# Designing a nanobody against hydrogenase maturation factor HypA

Target, HypA: MHELSVARALLRQVERLAGEHRALAVRGVTVRIGPLSGVEPGLLARAFPRAAAGSVADGAELRIESVPVRVHCEDCGAEGEAAPNRLACPACGSLNTRLAGGDEMLLVSLELETSDV

Starting nanobody (both chains are numbered sequentially): QVQLAETGGGLVQPGGARTLSCAASESRGRIVARGWYRQAPGKPRELVAEINTRDEPRYGDSLKGRFTISRDNAANTVNLQMNNLAPEDTALYYCNAELFFSRIILEYWGQGTQVTVSS

In silico complex, binder last:
């Protein structure tokens, strides 16, 4: 469902990069997923092999790095981890914060097999 | 593998300028290109600038000559000078490196640094 659409979008990015390098195969894909991204890691892990079947990324290893929610405090200036359901400054407890991380899903590395050295 | 660290993001007024810097760790493979990508909300990640081992730059089509990539003469960073910033430039900016190791091409992107241009 949502994760299959996300898996297909990831696959399109991977295929474009593999094509630019004329790669023989994609060996590994690493993504970083935060709790506020709207992407469920377990569901993505099941969806990606289905999306990738028959493509250059067929059989590629999908690695998922989970990252915490991070906030920047507008009151004291500290940056640190916060709970996904309570974006409070870890230093002073203020709720006057903005997100500094944890709402993303990002391709962070790609391993491609090529015929050339 | 390589670790990439971006600095220099933040809030900028329209028409302002900002320099982003990217440090790279040592790696086992040969770094063949370094660059910057950006991703605005709801848009795909796009190339901003890339510089190869011969210091030849390449820029994304939509940037209209406002951005300049360079290598720091101190030999450890790749910098992106951004001029005349507009709200449309608001995005998460990622440093990237492309490595060649044996028959393997490795692409890495950093954590990203946010640039926000007030509207």
């Amino acid at each position: 469902m949502h994760e299959l659409s996300v898996a297909r979008a990831l696959l399109r990015q991977v295929e474009r990069l593999a094509g630019e390098h004329r790669a023989l195969a994609v060996r590994g894909v690493t993504v970083r997923i935060g709790p506020l991204s709207g992407v469920e890691p377990g569901l993505l892990a099941r969806a990606f092999p289905r999306a990738a079947a028959g493509s250059v990324a067929d059989g590629a290893e999908l690695r998922i790095e989970s990252v915490p929610v991070r906030v920047h405090c507008e009151d004291c200036g500290a940056e640190g981890e916060a709970a996904p359901n309570r974006l409070a400054c870890p230093a002073c407890g203020s709720l006057n914060t903005r997100l500094a991380g944890g709402d993303e899903m990002l391709l962070v590395s790609l391993e491609l097999e090529t015929s050339d050295v | 593998q390589v670790q990439l660290a971006e600095t220099g993001g933040g809030l900028v007024q329209p028409g302002g300028a900002r320099t982003l810097s990217c440090a790279a760790s040592e790696s086992r493979g040969r770094i063949v290109a370094r660059g910057w990508y950006r991703q605005a909300p709801g848009k795909p990640r796009e190339l901003v600038a890339e510089i190869n081992t011969r210091d030849e730059p390449r820029y994304g089509d939509s940037l209209k000559g406002r951005f300049t990539i360079s290598r720091d003469n101190a030999a450890n960073t790749v910098n992106l000078q951004m001029n005349n910033l507009a709200p449309e430039d608001t995005a998460l900016y990622y440093c990237n490196a492309e490595l060649f190791f044996s028959r393997i091409i490795l692409e890495y992107w950093g954590q990203g640094t946010q640039v926000t241009v007030s509207s």

All structures and binding effects here are computed, not measured.

Round 1. Problem: The starting binder, our first parent sequence, has no reliably modelled contacts with HypA. Is S102I+I104V+I105V, in its CDR3 loop, a gain, a loss or neutral for binding? Solution: A predicted loss. Removing a hydroxyl and shortening two isoleucines leaves the binder's placement uncertain, so no contact explains the result.

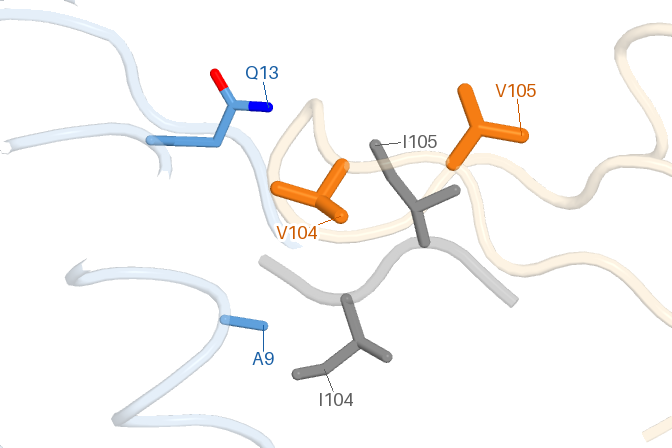
I104V+I105V near target Ala9 and Gln13, with the parent laid onto the variant's pose, old side chains in gray, new ones in orange and target residues in blue. These views use one predicted model apiece and draw its polar contacts as dashes; a bond that most other predictions lack is treated as absent in the text.

Round 2. Problem: Does binding rise after R103Y+I105N+L106Y, which brings aromatic rings and an amide into CDR3? Solution: No, it is predicted to fall. Neither design docks reliably, so the cause is unknown.

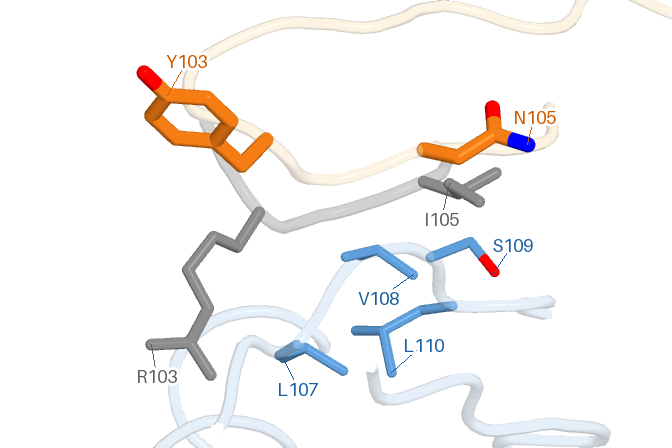
R103Y+I105N beside target Leu107 to Leu110, with the parent laid onto the variant's pose.

Round 3. Problem: How does F100S+I104D+I105H, which trades hydrophobic CDR3 side chains for polar or charged ones, affect recognition? Solution: Predicted recognition suffers. The loop may have less surface to bury, but there is no dependable interface to confirm this.

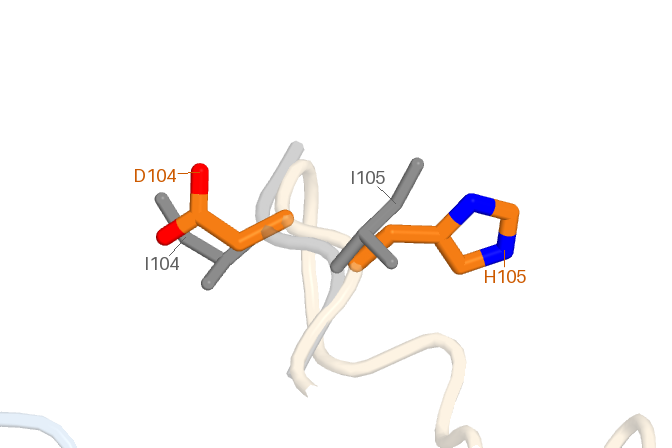
I104D+I105H, with the parent laid onto the variant's pose and no target residue near enough to draw.

Round 4. Problem: F100Y+R103L+Y108G adds a hydroxyl to CDR3 and removes a charge and a ring. Is it beneficial for engaging HypA? Solution: No, it is computed to be detrimental, with no trustworthy structure to show why.

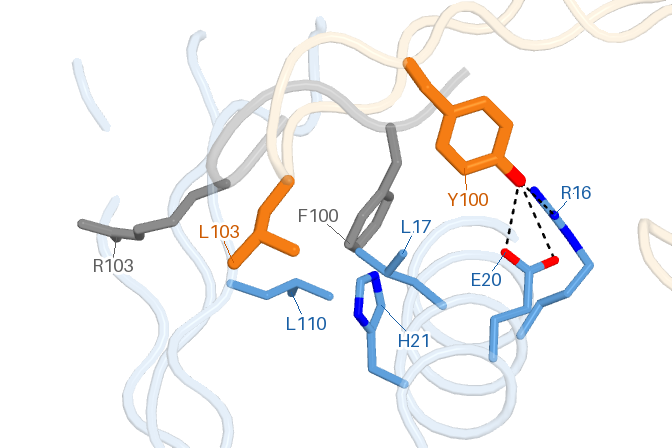
F100Y+R103L near target Leu17, His21 and Leu110, with the parent laid onto the variant's pose.

Round 5. Problem: E98I+F100W+R103G removes two CDR3 charges and enlarges a ring. Is this a gain, a loss or neutral? Solution: A predicted loss. The binding site remains unresolved.

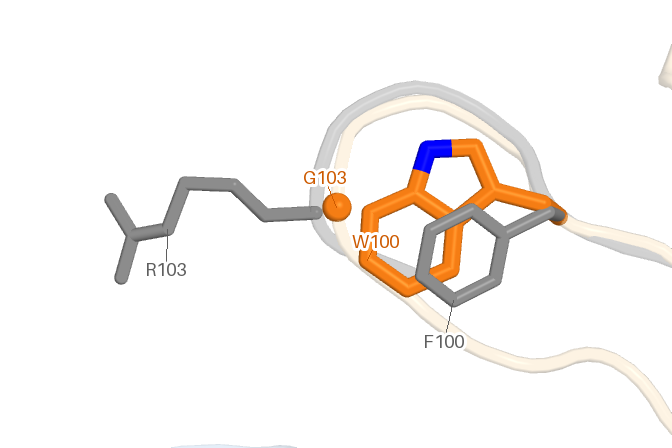
F100W+R103G, with the parent laid onto the variant's pose and no target residue within drawing range.

Round 6. Problem: Does binding rise after E98D+F100I+E107D, which shortens two acidic CDR3 side chains and removes a ring? Solution: No, modelled binding falls, again without reliable contacts to interpret.

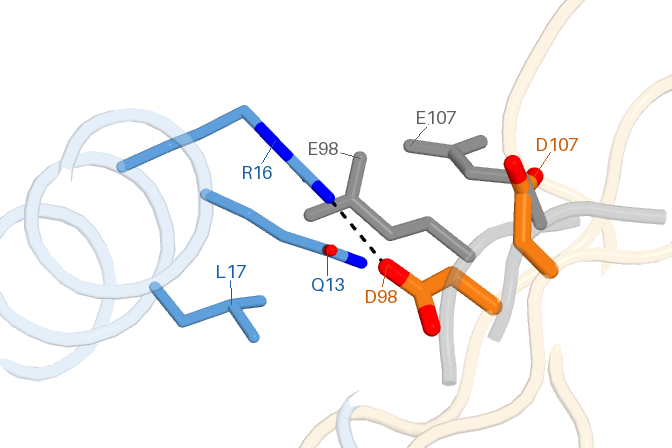
E98D+E107D near target Gln13, Arg16 and Leu17, with the parent laid onto the variant's pose.

Round 7. Problem: What happens to recognition with F100Y+S102Y+I104L, which gives CDR3 more tyrosine and shifts a side-chain branch? Solution: It is expected to suffer. The complex is too uncertain to suggest a reason.

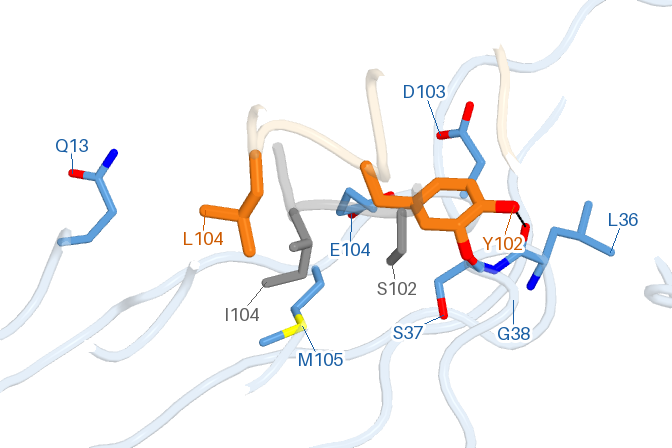
S102Y+I104L near target Leu36 to Gly38 and Asp103 to Met105, with the parent laid onto the variant's pose.

Round 8. Problem: Can F100N+I105T+Y108R, which makes CDR3 more polar, be regarded as beneficial? Solution: No, it is predicted to be detrimental. No clear interface emerges, and the starting binder is still the parent sequence.

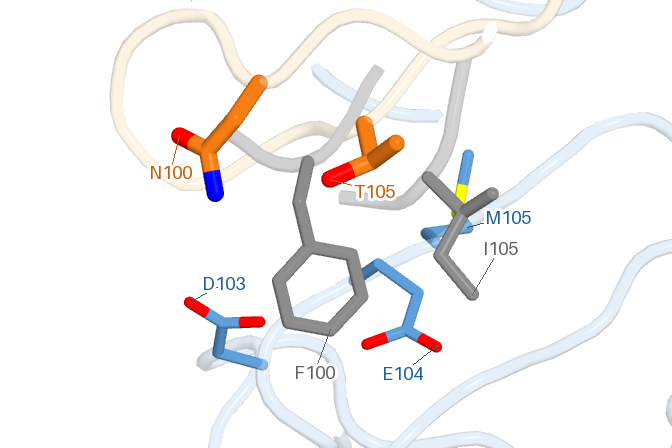
F100N+I105T near target Asp103 to Met105, with the parent laid onto the variant's pose.

Round 9. Problem: E98I+F100W+L106S alters CDR3 residues with no established contacts. Is it a gain, a loss or neutral? Solution: A large predicted gain, and this becomes the parent sequence. CDR3 now lies along a HypA strand, forming backbone hydrogen bonds with target Leu110, Leu112 and Thr114. Binder Ile98 rests against target His21, Ser106 grazes target Leu110 and Glu111, and Trp100 has no stable partner. Round 5 also contains E98I+F100W, so that pair does not ensure success. Replacing binder Leu106 may help the loop settle, but the two variants also differ at position 103, so the credit belongs to the combination.

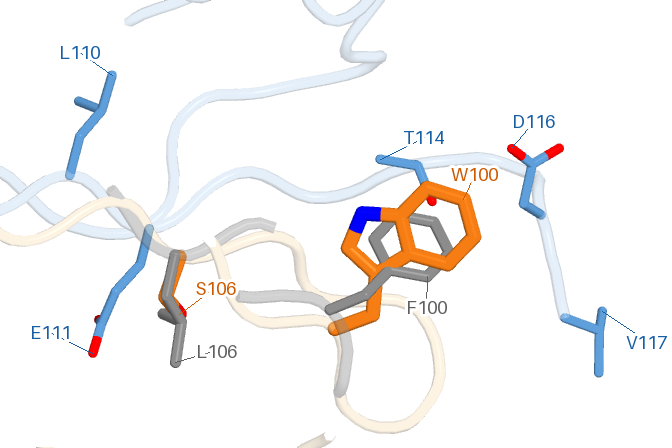
F100W+L106S with target Leu110, Glu111, Thr114 and Val117.

Round 10. Problem: Does binding rise after R103G+I105T+E107L? Binder Arg103, Ile105 and Glu107 make backbone hydrogen bonds with target Thr114, Leu112 and Leu110, respectively. Ile105 also leans on target His21 and Thr114, while Glu107 hydrogen-bonds to that histidine. Solution: Yes, predicted binding rises, and all three replacements join the parent sequence. The backbone pairing survives. Binder Thr105 touches and hydrogen-bonds to target Thr114, and binder Leu107 nestles against target His21 and Leu112. Elsewhere, binder Ile104 gains contact with target Glu111, while binder Gln111 loses its hydrogen bond to target Arg32. Leucine plausibly suits the nonpolar patch and threonine the neighbouring hydroxyl, though neither effect is isolated.

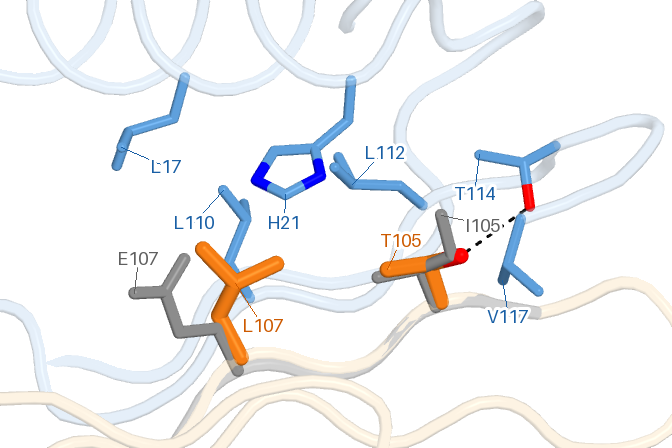
I105T+E107L with target His21, Leu110, Leu112 and Thr114.

Round 11. Problem: How does E56R+I104T+L107E affect recognition? Binder Glu56, in CDR2, has no lasting contact, Ile104 lies against target Arg27 and Glu111 to Glu113, and binder Leu107 meets target His21 and Leu112. Solution: Predicted recognition suffers greatly, and the binder no longer docks reliably. Lost hydrophobic packing is a likely cause. Since glutamate at 107 allows docking in round 9, its return is probably not the whole explanation.

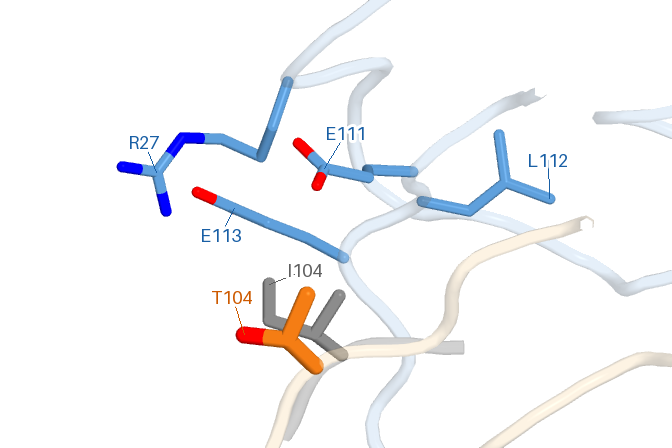
I104T with target Arg27 and Glu111 to Glu113, the variant laid onto the parent's pose.

Round 12. Problem: Is R58N+I104V+S106G beneficial? Binder Arg58, in CDR2, has no stable partner, Ile104 spans target Arg27 and Glu111 to Glu113, and Ser106 brushes target Leu110 and Glu111. Solution: No, it is modelled as detrimental. Binder Asn58 stays unengaged and Gly106 marginal, while Val104 reaches only target Arg27. Binder Tyr108 gains a hydrogen bond to target Glu111, but Ile98 leaves target His21. Valine may be too short to cover the surface that isoleucine does.

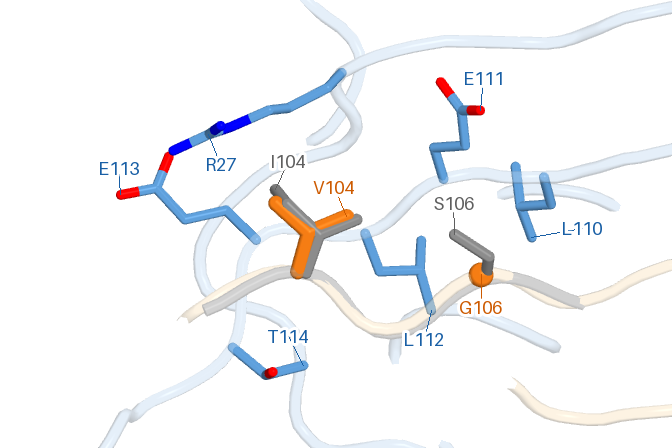
I104V+S106G with target Arg27 and Leu110 to Thr114.

Round 13. Problem: Is I98D+I104L+S106P a gain, a loss or neutral? Binder Ile98 touches target His21, Ile104 covers target Arg27 and the paired strand, and Ser106 skims that strand. Solution: A large predicted loss, with no dependable placement. Proline may distort the paired backbone, aspartate puts charge at a packing site, and leucine branches differently from isoleucine. Any of these could contribute.

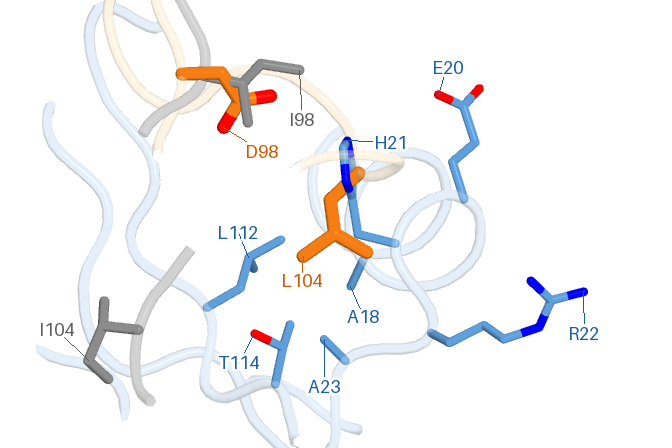
I98D+I104L with target His21, Leu112 and Thr114, the variant laid onto the parent's pose.

Round 14. Problem: Does binding rise after R30A+I104T+L107E? Binder Arg30, in CDR1, makes no persistent contact, whereas binder Ile104 and Leu107 both press on the target strand around Leu112. Solution: No, computed binding falls sharply and the interface becomes uncertain. Round 11 behaves alike with a different accompanying replacement, which implicates the shared I104T+L107E pair without separating its members.

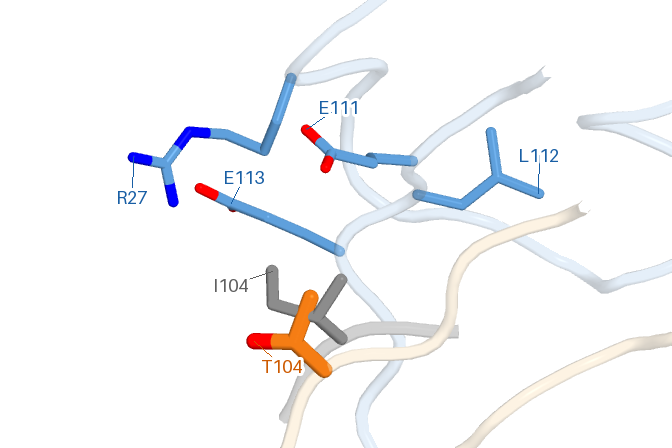
I104T beside target Arg27 and Glu111 to Glu113, the variant laid onto the parent's pose.

Round 15. Problem: What does R30D+T105S+S106N do to recognition? Binder Arg30 is unengaged, Thr105 both touches and hydrogen-bonds to target Thr114, and Ser106 grazes target Leu110 and Glu111. Solution: Recognition is predicted to suffer. Binder Ser105 keeps the hydrogen bonds to target Leu112 and Thr114 but loses the packing, suggesting that threonine's methyl group matters. Asp30 and Asn106 add no contact. Binder Tyr37 gains a hydrogen bond to target His21 as Ile98 loses touch with it.

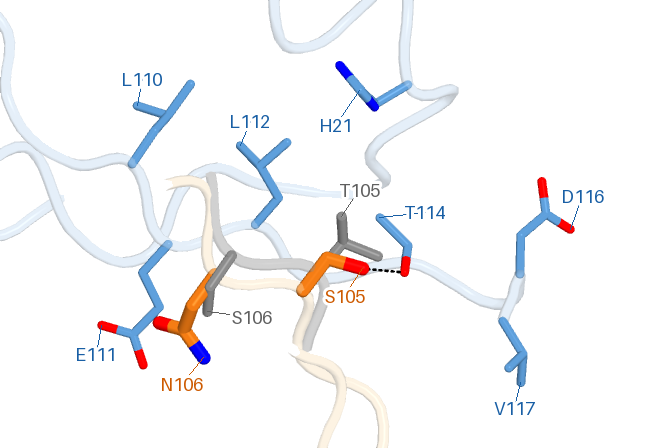
T105S+S106N with target His21, Leu110 to Leu112 and Thr114.

Round 16. Problem: Can R58Q+G103R+T105P be regarded as beneficial? Binder Arg58 is unengaged, Gly103 pairs with the backbone of target Thr114, and Thr105 hydrogen-bonds to target Leu112 and Thr114. Solution: No, it is predicted to be strongly detrimental. Neither Gln58 nor Arg103 holds a contact. Binder Pro105 touches target Leu112 and Thr114 and keeps a backbone bond to the former, but lacks threonine's bond to the latter. Binder Ile104 loses target Glu111 to Glu113, and new contacts from binder Tyr37 to target His21 and binder Arg45 to target Gln13 do not compensate. Because Arg103 pairs with the target in round 9, the likelier cause is proline, which has neither a hydroxyl nor a backbone NH.

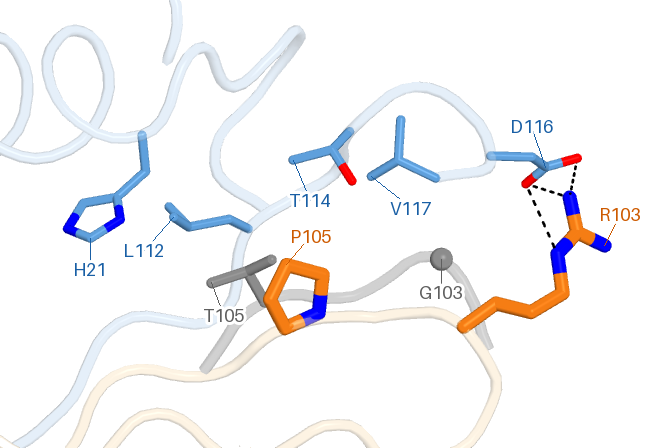
G103R+T105P with target His21, Leu112 and Thr114.

Round 17. Problem: Is I98N+W100N+L107W a gain, a loss or neutral? In the parent sequence, Ile98 meets target His21, Trp100 now rests on target Val117, and Leu107 fits against target His21 and Leu112. Solution: A large predicted loss, leaving no reliable complex. The asparagines remove nonpolar surface and tryptophan may be too bulky at 107, but these effects cannot be separated.

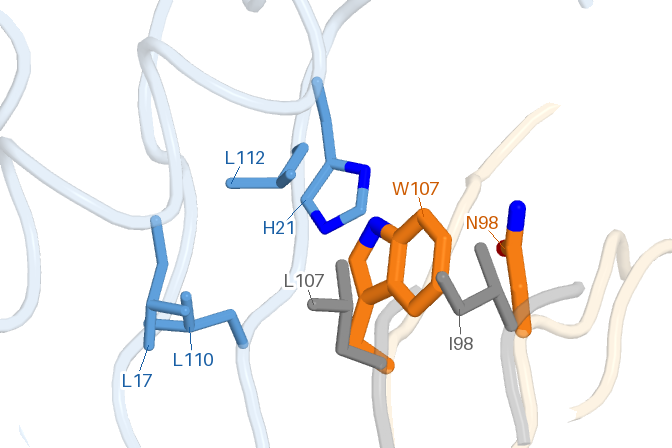
I98N+L107W with target Leu17, His21, Leu110 and Leu112.

Round 18. Problem: Does binding rise after I104N+L107G+Y108N? Binder Ile104 and Leu107 both contact target Leu112 and nearby residues, and Tyr108 lies against target Ser109. Solution: No, it is expected to fall steeply, and the binder's position becomes unclear. With so much side-chain packing removed, backbone pairing is probably insufficient to hold the loop.

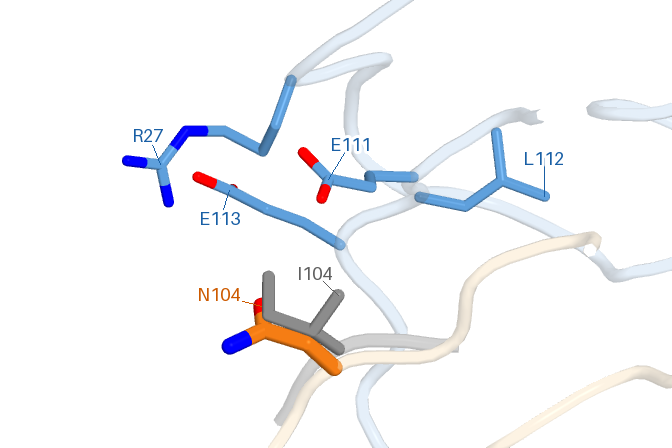
I104N with target Arg27 and Glu111 to Glu113, the variant laid onto the parent's pose.

Round 19. Problem: How does R30F+I104D+L107M affect recognition? Binder Arg30 is unengaged, Ile104 covers target Arg27 and Glu111 to Glu113, and binder Leu107 touches target His21 and Leu112. Solution: Predicted recognition suffers greatly, with no trustworthy interface. Aspartate gives up nonpolar packing and may be repelled by the target's glutamates despite the nearby arginine. Methionine is chemically a milder change, but is not tested alone.

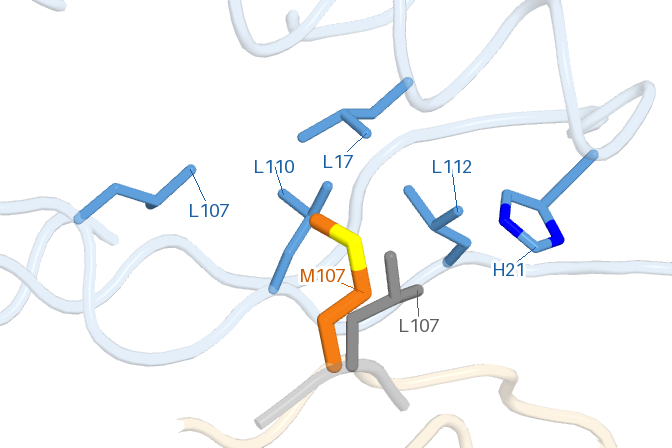
L107M with target Leu17, His21, Leu110 and Leu112, the variant laid onto the parent's pose.

The best design comes from round 10 and carries E98I+F100W+R103G+I105T+L106S+E107L. It is predicted to bind far better than the start, through a confidently modelled interface.

Final sequence: QVQLAETGGGLVQPGGARTLSCAASESRGRIVARGWYRQAPGKPRELVAEINTRDEPRYGDSLKGRFTISRDNAANTVNLQMNNLAPEDTALYYCNAILWFSGITSLYWGQGTQVTVSS

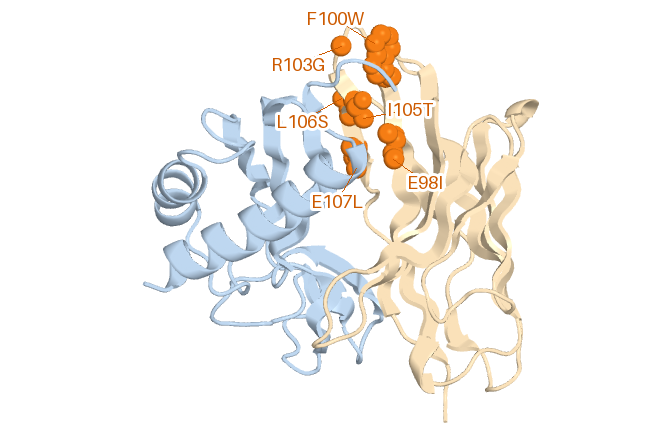
The whole final complex, with HypA in pale blue, the binder in pale orange and side chains that differ from the start as orange spheres.

The predictions favor a binder that pairs its backbone with HypA's strand and the adjoining loop: binder Gly103, Thr105, Leu107 and Trp109 bond to target Thr114, Leu112, Leu110 and Val108, respectively. The framework helps, as binder Trp109 lies against target Leu17 and Leu107 to Ser109, Tyr94 meets target Leu106, and Arg45 hydrogen-bonds to the backbone of target Leu107.

In CDR3, they favor isoleucine at 104 to span target Arg27 and Glu111 to Glu113, threonine at 105 to offer target Thr114 both a hydroxyl and a methyl group, and medium-sized aliphatic residues at 98 and 107 around target His21. Aromatic rings at 100 and 108 cover target Val117 and Ser109, while serine suffices at 106. They disfavor shortening position 104, making 98, 104 or 107 polar, and putting proline in the paired stretch, though each of these preferences is inferred from replacements made in combination.